# A nanobody against a helical face of cob(I)yrinic acid a,c-diamide adenosyltransferase

The nanobody studied here covers a mostly helical surface of bacterial cob(I)yrinic acid a,c-diamide adenosyltransferase. Alanines, leucines and a loop proline give this surface nonpolar patches, with glutamates and other charged side chains among them.

Target sequence: MKGLIHIYCGDGKGKTSAALGLAVRAAGRGLKVQVVRFLKNDQSGEVAALVKIPGIRVTSCERSFGFSWNMNQEQKAEAAAYYTELFEKAWKMGGDQDVLVLDELCGAVDLGFVPEELVLAAIGRKPEHLEVVLTGRNPSRRLLELADYVTEMKMIRHPYENGIQARAGIEY

Starting nanobody: QVQLQESGGGLVQAGGSLRLSCAVSGIKVSRLIMYWYRQAPGKQRELVAIIVSSGYTYYADSAKGRFTISRDNTKNTVYLQMDNLKPEDTAVYYCNARNGREEYWGQGTQVTVSS

The two are predicted to dock like this:
């Protein structure tokens, strides 16, 4: 069965949730799913739930680099080394899966931590069977052109304008 | 103030070898993702090789097995060793560097491979 390429993008909430919902549905049908998380640590609530679902593997983020706009040149180099290696390992291991979710890979590419050309080359050589799901705010035009599904999440309204802060279990 | 300068291009016979250099100033080369691209007349620019800040390398299919990207941190220079050159390798070769979203290009060096 031919696997397809999905991108969840845009400024609105829901990109990660949509990708993980797909992962859960696939696992519920007995498919093997690998979820790889870029730009994130293990503090969000979904990791604890996902690791309990048979058929889903979550690649742990062992490093934190803080906000990219606060990084100096050496910190950017360290992030690039880490996230590029994460992508390479994830792609290599993902060939043995039915579904590979690369959450925030588009963000890692946009920030310059994973070479776009590396991602484009990998996707161009995608094993025929592998379903690939990418998320991130601003995927490149070239990456969008490779996708079979592109879903843009638009922010219509956000409670931050009313002083609501992030709440455990809801925003993270 | 970050500058890249390529050198080492020239005319070579098919089957021969060249080594291109990209001298970097204004930043330590170990902090950069370094790329080699090439552009033949009438063609789009294409990737040749990448070396990541960790030292991890990647090669396009056209270069794999024949070309080697390397880095000398002491000389702040990236190299492209090109072996078993073919006429289709004729192009202007560019080095490119990235640190996060910051991107820098060299001016290019001509490589011509004769039959």
């Amino acid at each position: 069965m031919k696997g397809l390429i999905h991108i969840y993008c845009g400024d609105g909430k829901g990109k990660t949730s949509a990708a993980l919902g797909l992962a859960v549905r696939a696992a519920g049908r007995g498919l093997k799913v690998q979820v790889v998380r870029f730009l994130k640590n293990d503090q969000s609530g979904e990791v604890a739930a996902l690791v309990k679902i048979p058929g889903i593997r979550v690649t742990s983020c062992e490093r934190s680099f803080g906000f990219s706009w606060n990084m100096n040149q050496e910190q950017k180099a360290e992030a690039a080394a880490y996230y590029t290696e994460l992508f390479e390992k994830a792609w290599k291991m993902g060939g043995d899966q039915d579904v590979l979710v690369l959450d925030e890979l588009c963000g890692a590419v946009d920030l310059g931590f994973v070479p776009e050309e590396l991602v484009l080359a990998a996707i161009g050589r995608k094993p025929e069977h592998l379903e690939v799901v990418l998320t991130g705010r601003n995927p490149s035009r070239r990456l969008l052109e490779l996708a079979d599904y592109v879903t843009e999440m638009k922010m219509i309204r956000h409670p931050y304008e009313n002083g609501i802060q992030a709440r455990a279990g809801i925003e993270y | 103030q970050v500058q890249l300068q390529e050198s080492g291009g020239g005319l070579v016979q098919a089957g021969g070898s060249l080594r291109l250099s990209c001298a970097v100033s204004g930043i330590k080369v170990s902090r950069l993702i370094m790329y080699w691209y090439r552009q033949a007349p009438g063609k789009q620019r294409e990737l040749v090789a990448i070396i990541v800040s960790s030292g991890y390398t990647y090669y396009a299919d056209s270069a794999k097995g024949r070309f080697t990207i390397s880095r000398d941190n002491t000389k702040n220079t990236v190299y492209l060793q090109m072996d078993n050159l073919k006429p289709e390798d004729t192009a202007v070769y560019y080095c490119n560097a990235r640190n996060g979203r910051e991107e820098y290009w060299g001016q290019g060096t001509q490589v011509t491979v004769s039959s």

Residues are numbered sequentially along each chain, not by an antibody convention. In the starting design, CDR1 reaches from target Q73 along a helix to A80, and across to the loop residue P115. CDR2 follows the same helix from A77 to E88 and also meets target P115, L118 and A121. CDR3 touches target Q73, K76, D110 and L111, while the framework reaches target E117 and R125.

All structures and binding changes described here come from computational prediction, not from measurement. Each step mutates the incumbent, the best nanobody so far, and is judged against it.

## The CDRs around the target's proline loop

Step 1 is Y35->M, and it is predicted to be strongly deleterious. In CDR1, Y35 rests against target P115, a common pairing in which an aromatic ring offers proline a broad, flat surface. The methionine variant cannot be placed reliably on the target, so its contacts are unknown. A flexible chain is probably a poor substitute for the ring, and the tyrosine stays.

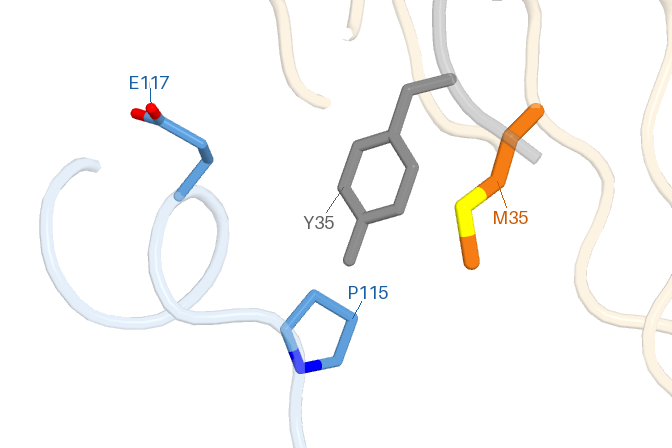
Y35->M beside target P115 and E117, with the old side chain in gray, the new one in orange and target residues in blue. Here and below, any dashes link polar atoms that lie close in one sampled model; a bond that most other predictions lack is treated as absent in the text.

Step 2 combines I27->Y/I33->E/N99->Q, and the modelled interaction gets much weaker. In the incumbent, I27 touches target Q73, and I33 lies against target A80 and P115. Binder N99 contacts target Q73 and K76 and hydrogen-bonds to the Q73 backbone. No dependable complex emerges for the variant. A charged glutamate between alanine and proline is a plausible cause, but the effects of the three mutations cannot be separated. None is kept.

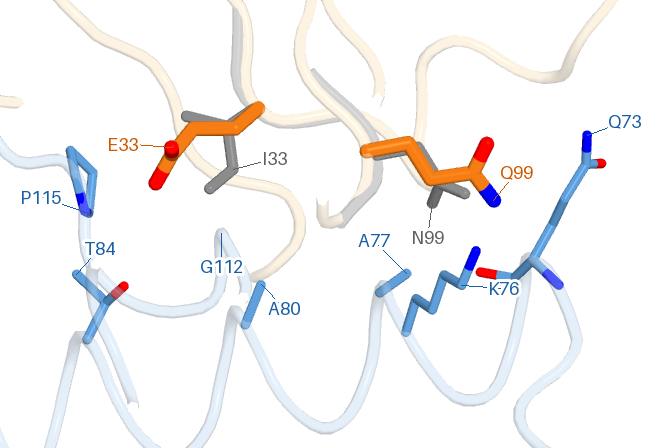
I33->E and N99->Q, laid onto the earlier pose, near target Q73, K76, A80 and P115.

Step 3, V52->L/Y59->F/R101->Q, is predicted to bind far more weakly. In CDR2, V52 sits against target T84, while Y59 has no lasting contact with the target. In CDR3, R101 forms a salt bridge with target D110, hydrogen-bonds to its backbone and touches L111. The variant's position is uncertain. Glutamine lacks the charge for that bridge, and leucine may crowd the helix, so there is more than one possible cause. The starting design remains the incumbent.

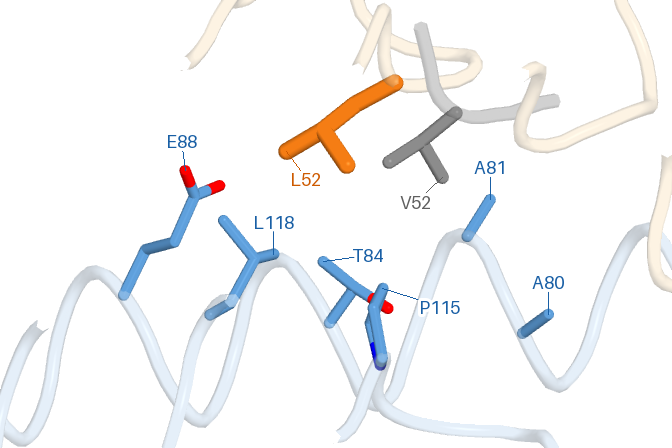
V52->L with target T84 and its neighbours, including A80, A81 and P115.

In step 4, R98->K, the predicted effect is strongly negative. Binder R98 belongs to CDR3 but makes no consistent contact with the target, and the lysine variant has no well-defined binding mode. The contacts do not explain this result. Arginine may help to shape the loop in a way that charge alone cannot, and it is retained.

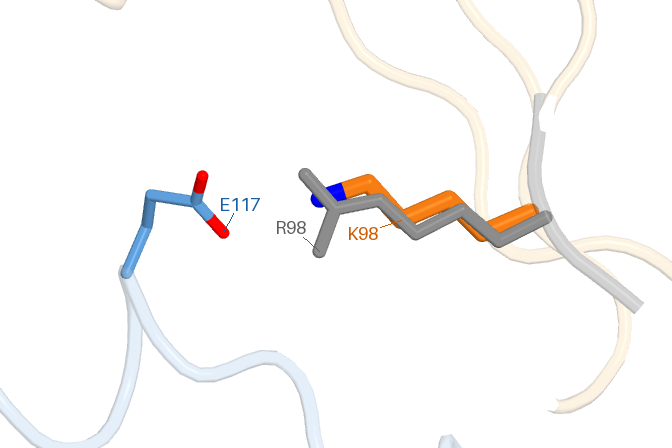
R98->K shown with target E117.

## The alanine patch and the loop beside it

Step 5 makes S53->P, which is predicted to bind much more tightly. In CDR2, S53 touches target A77 and hydrogen-bonds to its backbone. Proline gives up that bond but lies against both A77 and A80. Its compact nonpolar ring seems well matched to the alanine methyl groups, and its restricted backbone may also steady CDR2. A hydrogen bond can be worth trading for a better fit. This variant becomes the incumbent.

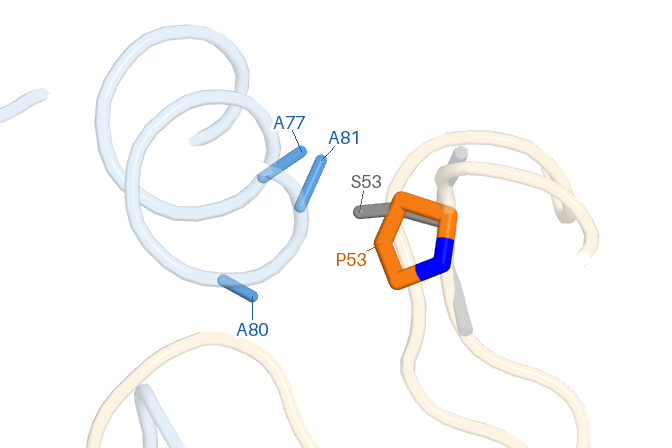
S53->P facing target A77, A80 and A81.

Step 6, R101->S, is predicted to be highly deleterious. Binder R101 lies along target D110 and L111, holding D110 through a salt bridge and a hydrogen bond to its backbone. With serine, the nanobody finds no convincing placement. This mutation isolates position 101, and it suggests that the reach and positive charge of arginine matter at this acidic spot. R101 stays.

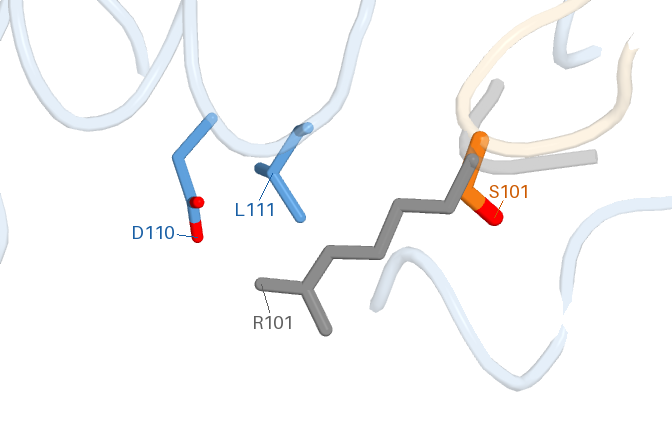
R101->S next to target D110 and L111.

With step 7, P53->M, the modelled interaction becomes far weaker. Binder P53 fits against target A77 and A80, whereas no trustworthy contacts can be assigned to methionine. Both side chains are nonpolar, so hydrophobicity alone is unlikely to explain the advantage of proline over serine. Compact shape or backbone restraint is the likelier reason, and proline is kept.

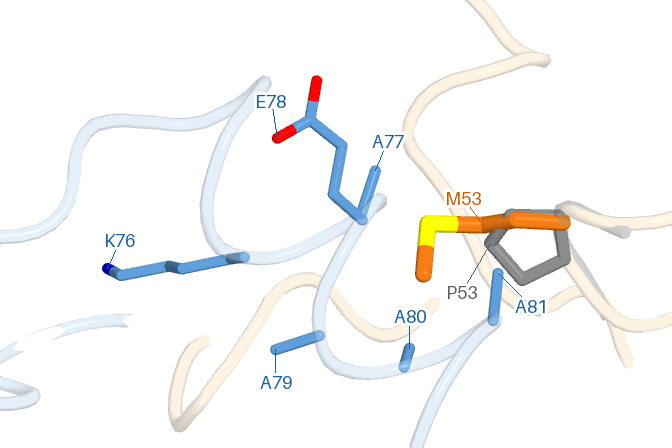
P53->M, superimposed on the earlier pose, along target residues K76 to A81.

Step 8 is I33->L, and the variant is predicted to bind more weakly. Leucine still meets target A80 and P115, as isoleucine does. Elsewhere, binder R101 loses its close packing against target D110. Moving a side-chain branch by one carbon may shift how the nanobody sits, with consequences beyond the mutated site. The incumbent keeps I33.

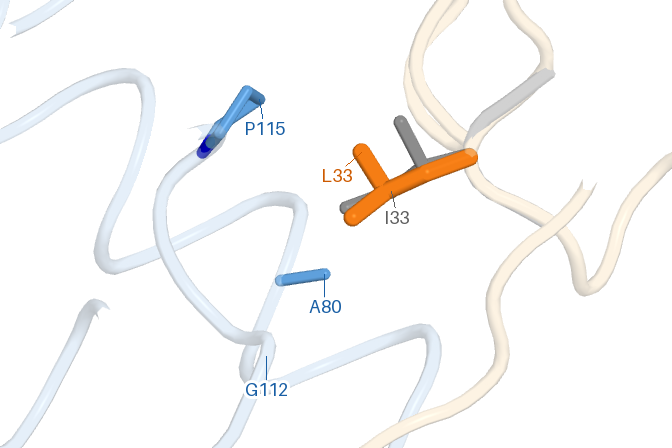
I33->L among target A80, G112 and P115.

For step 9, I50->F, the predicted effect is large and negative. In the incumbent, I50 of CDR2 makes nonpolar contact with target P115 and L118. The phenylalanine variant does not settle into a clear complex. Its ring is probably too bulky for the space, even though its chemistry suits the surroundings, and the mutation is dropped.

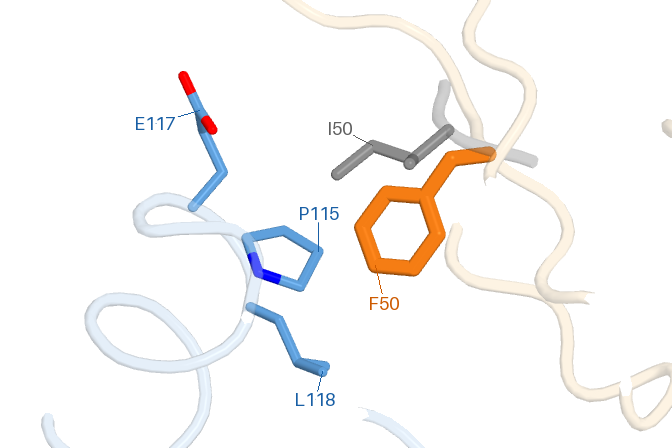
I50->F near target P115, E117 and L118.

Step 10 introduces G100->A and is predicted to be strongly deleterious. In CDR3, G100 only grazes target K76, L111, G112 and F113. Adding a methyl group leaves the binding geometry unresolved. There may be no room for a side chain, or the loop may need backbone angles that only glycine adopts easily. Light contact does not mean that a position is free to vary, and G100 remains.

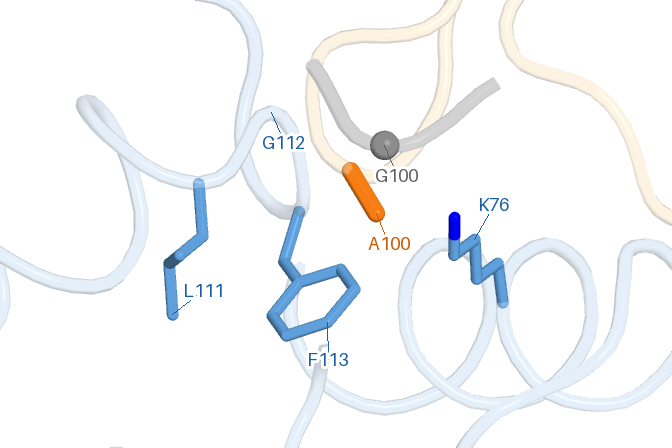
G100->A with target K76, L111, G112 and F113.

## Along the helix from Q73 to E88

Step 11, S54->F, is predicted to bind much more weakly. Binder S54, in CDR2, sits against target A81. An alanine might seem to invite a hydrophobic partner, but the variant has no reliable docked arrangement. The loop probably passes too close to the helix to admit a phenyl ring, and serine is retained.

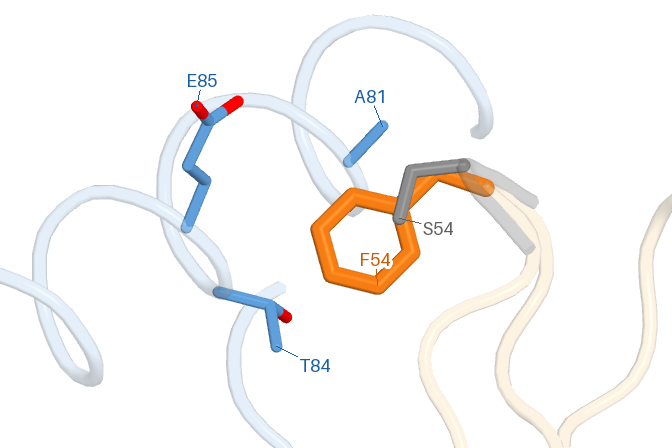
S54->F beside target A81, T84 and E85.

In step 12, N99->R, the modelled interaction weakens sharply. Binder N99 touches target Q73 and K76 and hydrogen-bonds to the Q73 backbone. Where arginine would lie is unclear, but a long, positively charged side chain near K76 could bring both crowding and repulsion. The incumbent is unchanged.

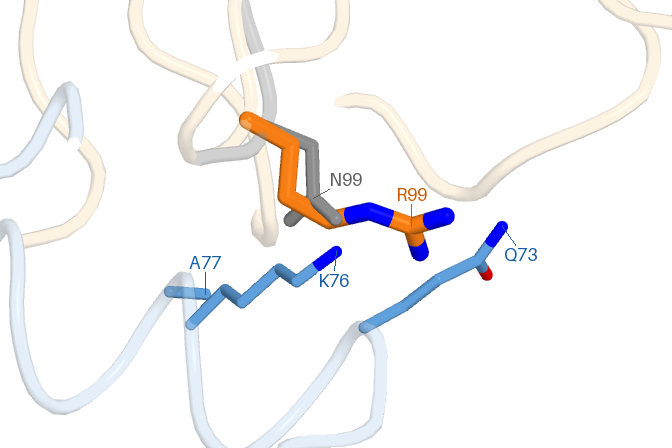
N99->R, overlaid on the earlier pose, with target Q73, K76 and A77.

Step 13 combines Y58->M/N99->Q/R101->Y, and the predicted effect is strongly negative. Before mutation, Y58 of CDR2 covers target L118 and A121, binder N99 bonds to the backbone of target Q73, and binder R101 pairs with target D110. The variant gives no credible interface to inspect. Losing the arginine charge is consistent with step 6, although the other two mutations may contribute. All three are discarded.

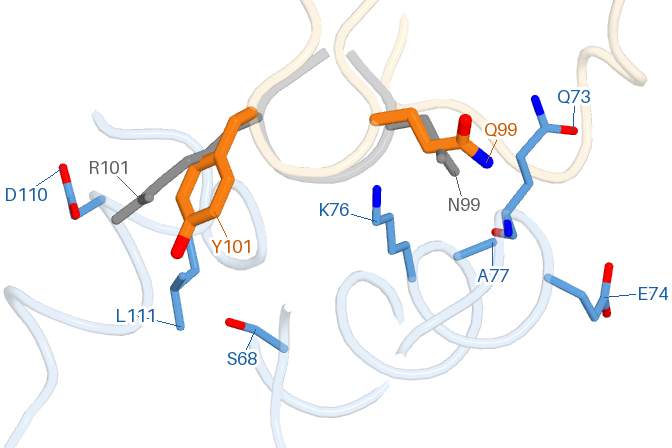
R101->Y and N99->Q, laid onto the earlier pose, near target Q73, K76, D110 and L111.

Step 14 makes I33->V, which is predicted to be highly deleterious. Binder I33 spans target A80 and P115. Valine keeps the branching but is one carbon shorter, and the nanobody's placement becomes doubtful. Together with the leucine result, this suggests that the site depends on both the volume and the shape of isoleucine, which stays.

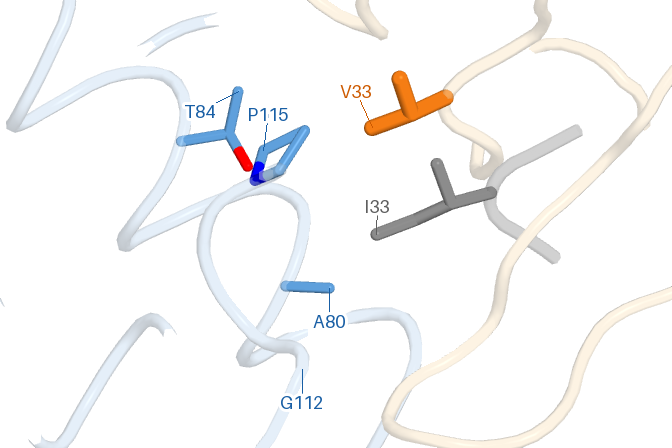
I33->V with target A80, T84, G112 and P115.

Step 15, Y56->F/Y58->F/N99->L, is predicted to be beneficial. In the incumbent, Y56 of CDR2 hydrogen-bonds to target E88 and rests against E88 and L118, whereas F56 keeps only the packing with E88. Binder F58 covers target L118 and A121 just as tyrosine does. Binder L99 still touches target Q73, but loses the backbone hydrogen bond and the contact with K76.

No new contact explains the gain. Each mutation removes a polar group, which may lower the cost of shedding water on binding, but none can be credited individually. All three pass into the new incumbent.

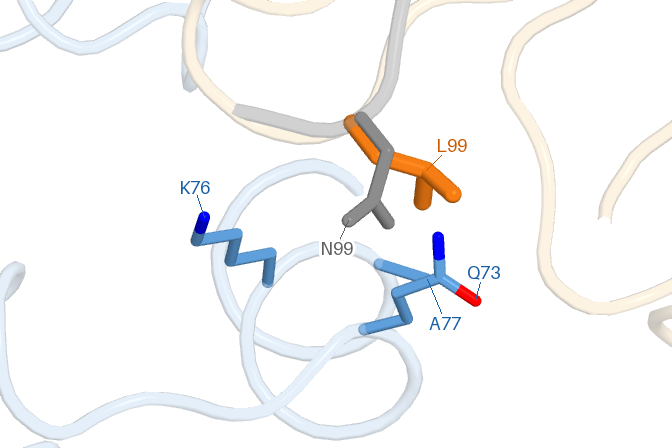
N99->L beside target Q73, K76 and A77.

Step 16 is I50->W/L99->M/G100->Y, and the variant is predicted to bind far more weakly. In this incumbent, I50 only brushes target E117, L99 contacts target Q73, and G100 lies just within reach of target K76, L111 and G112. The variant cannot be positioned with any certainty. Large rings at positions 50 and 100 plausibly repeat the problems of steps 9 and 10, while the effect of methionine is unknown. The incumbent stands.

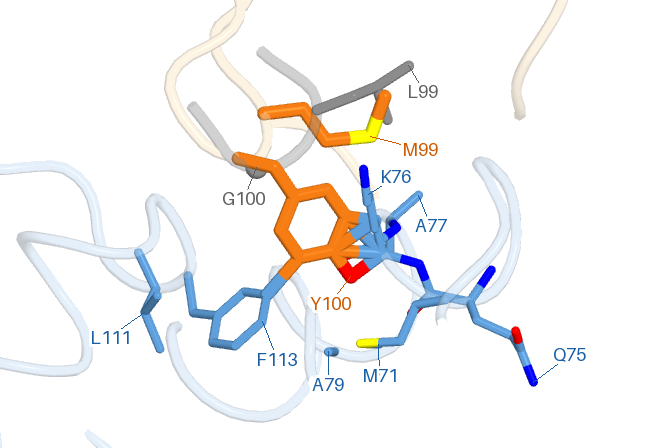
G100->Y and L99->M near target residues including K76, A77, L111 and F113.

With step 17, R31->L, the modelled interaction gets stronger. In CDR1, R31 forms a salt bridge with target E74 and touches A77. Leucine loses the bridge but lies against both residues. An exposed salt bridge often contributes little because water competes for both charges, so nonpolar contact with the alanine and the glutamate's carbon chain may be worth more here. The mutation is kept.

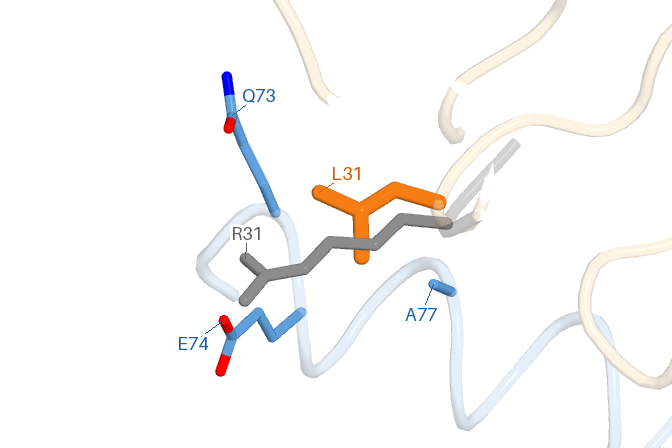
R31->L, with the old binder laid onto the new pose, next to target Q73, E74 and A77.

## The interface as a whole

The best design carries R31->L/S53->P/Y56->F/Y58->F/N99->L. It is predicted to bind much more tightly than the starting nanobody, and its interface is modelled with confidence.

Best design: QVQLQESGGGLVQAGGSLRLSCAVSGIKVSLLIMYWYRQAPGKQRELVAIIVPSGFTFYADSAKGRFTISRDNTKNTVYLQMDNLKPEDTAVYYCNARLGREEYWGQGTQVTVSS

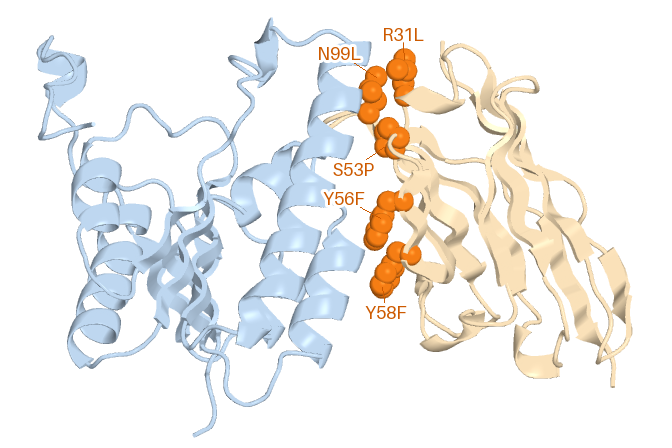
The whole final complex, with the target in pale blue, the binder in pale orange and side chains that differ from the start as orange spheres.

The predictions favor a closely fitted, largely nonpolar binding surface. At its centre, binder I33, Y35 and I50 gather around target P115, while a compact proline at binder position 53 meets target A77 and A80. Leucine at binder position 31 suits target E74 and A77. Binder F56, F58 and L99 are favored as a set. In the final complex, their rings cover target T84, E88, L118 and A121, and the leucine meets target Q73 and K76.

The charge pair with the clearest support is binder R101 with target D110. Binder D61 also pairs with target R125, although no step tests it. The predictions also favor keeping binder R98, despite its lack of steady contact.

The predictions disfavor added bulk at binder positions 50, 53, 54 and 100, arginine at 99, methionine in place of the ring at 35, and even close relatives of isoleucine at 33. They favor small residues where the nanobody's loops approach the target, nonpolar side chains of matching shape over its alanines and proline, and an arginine that reaches its D110.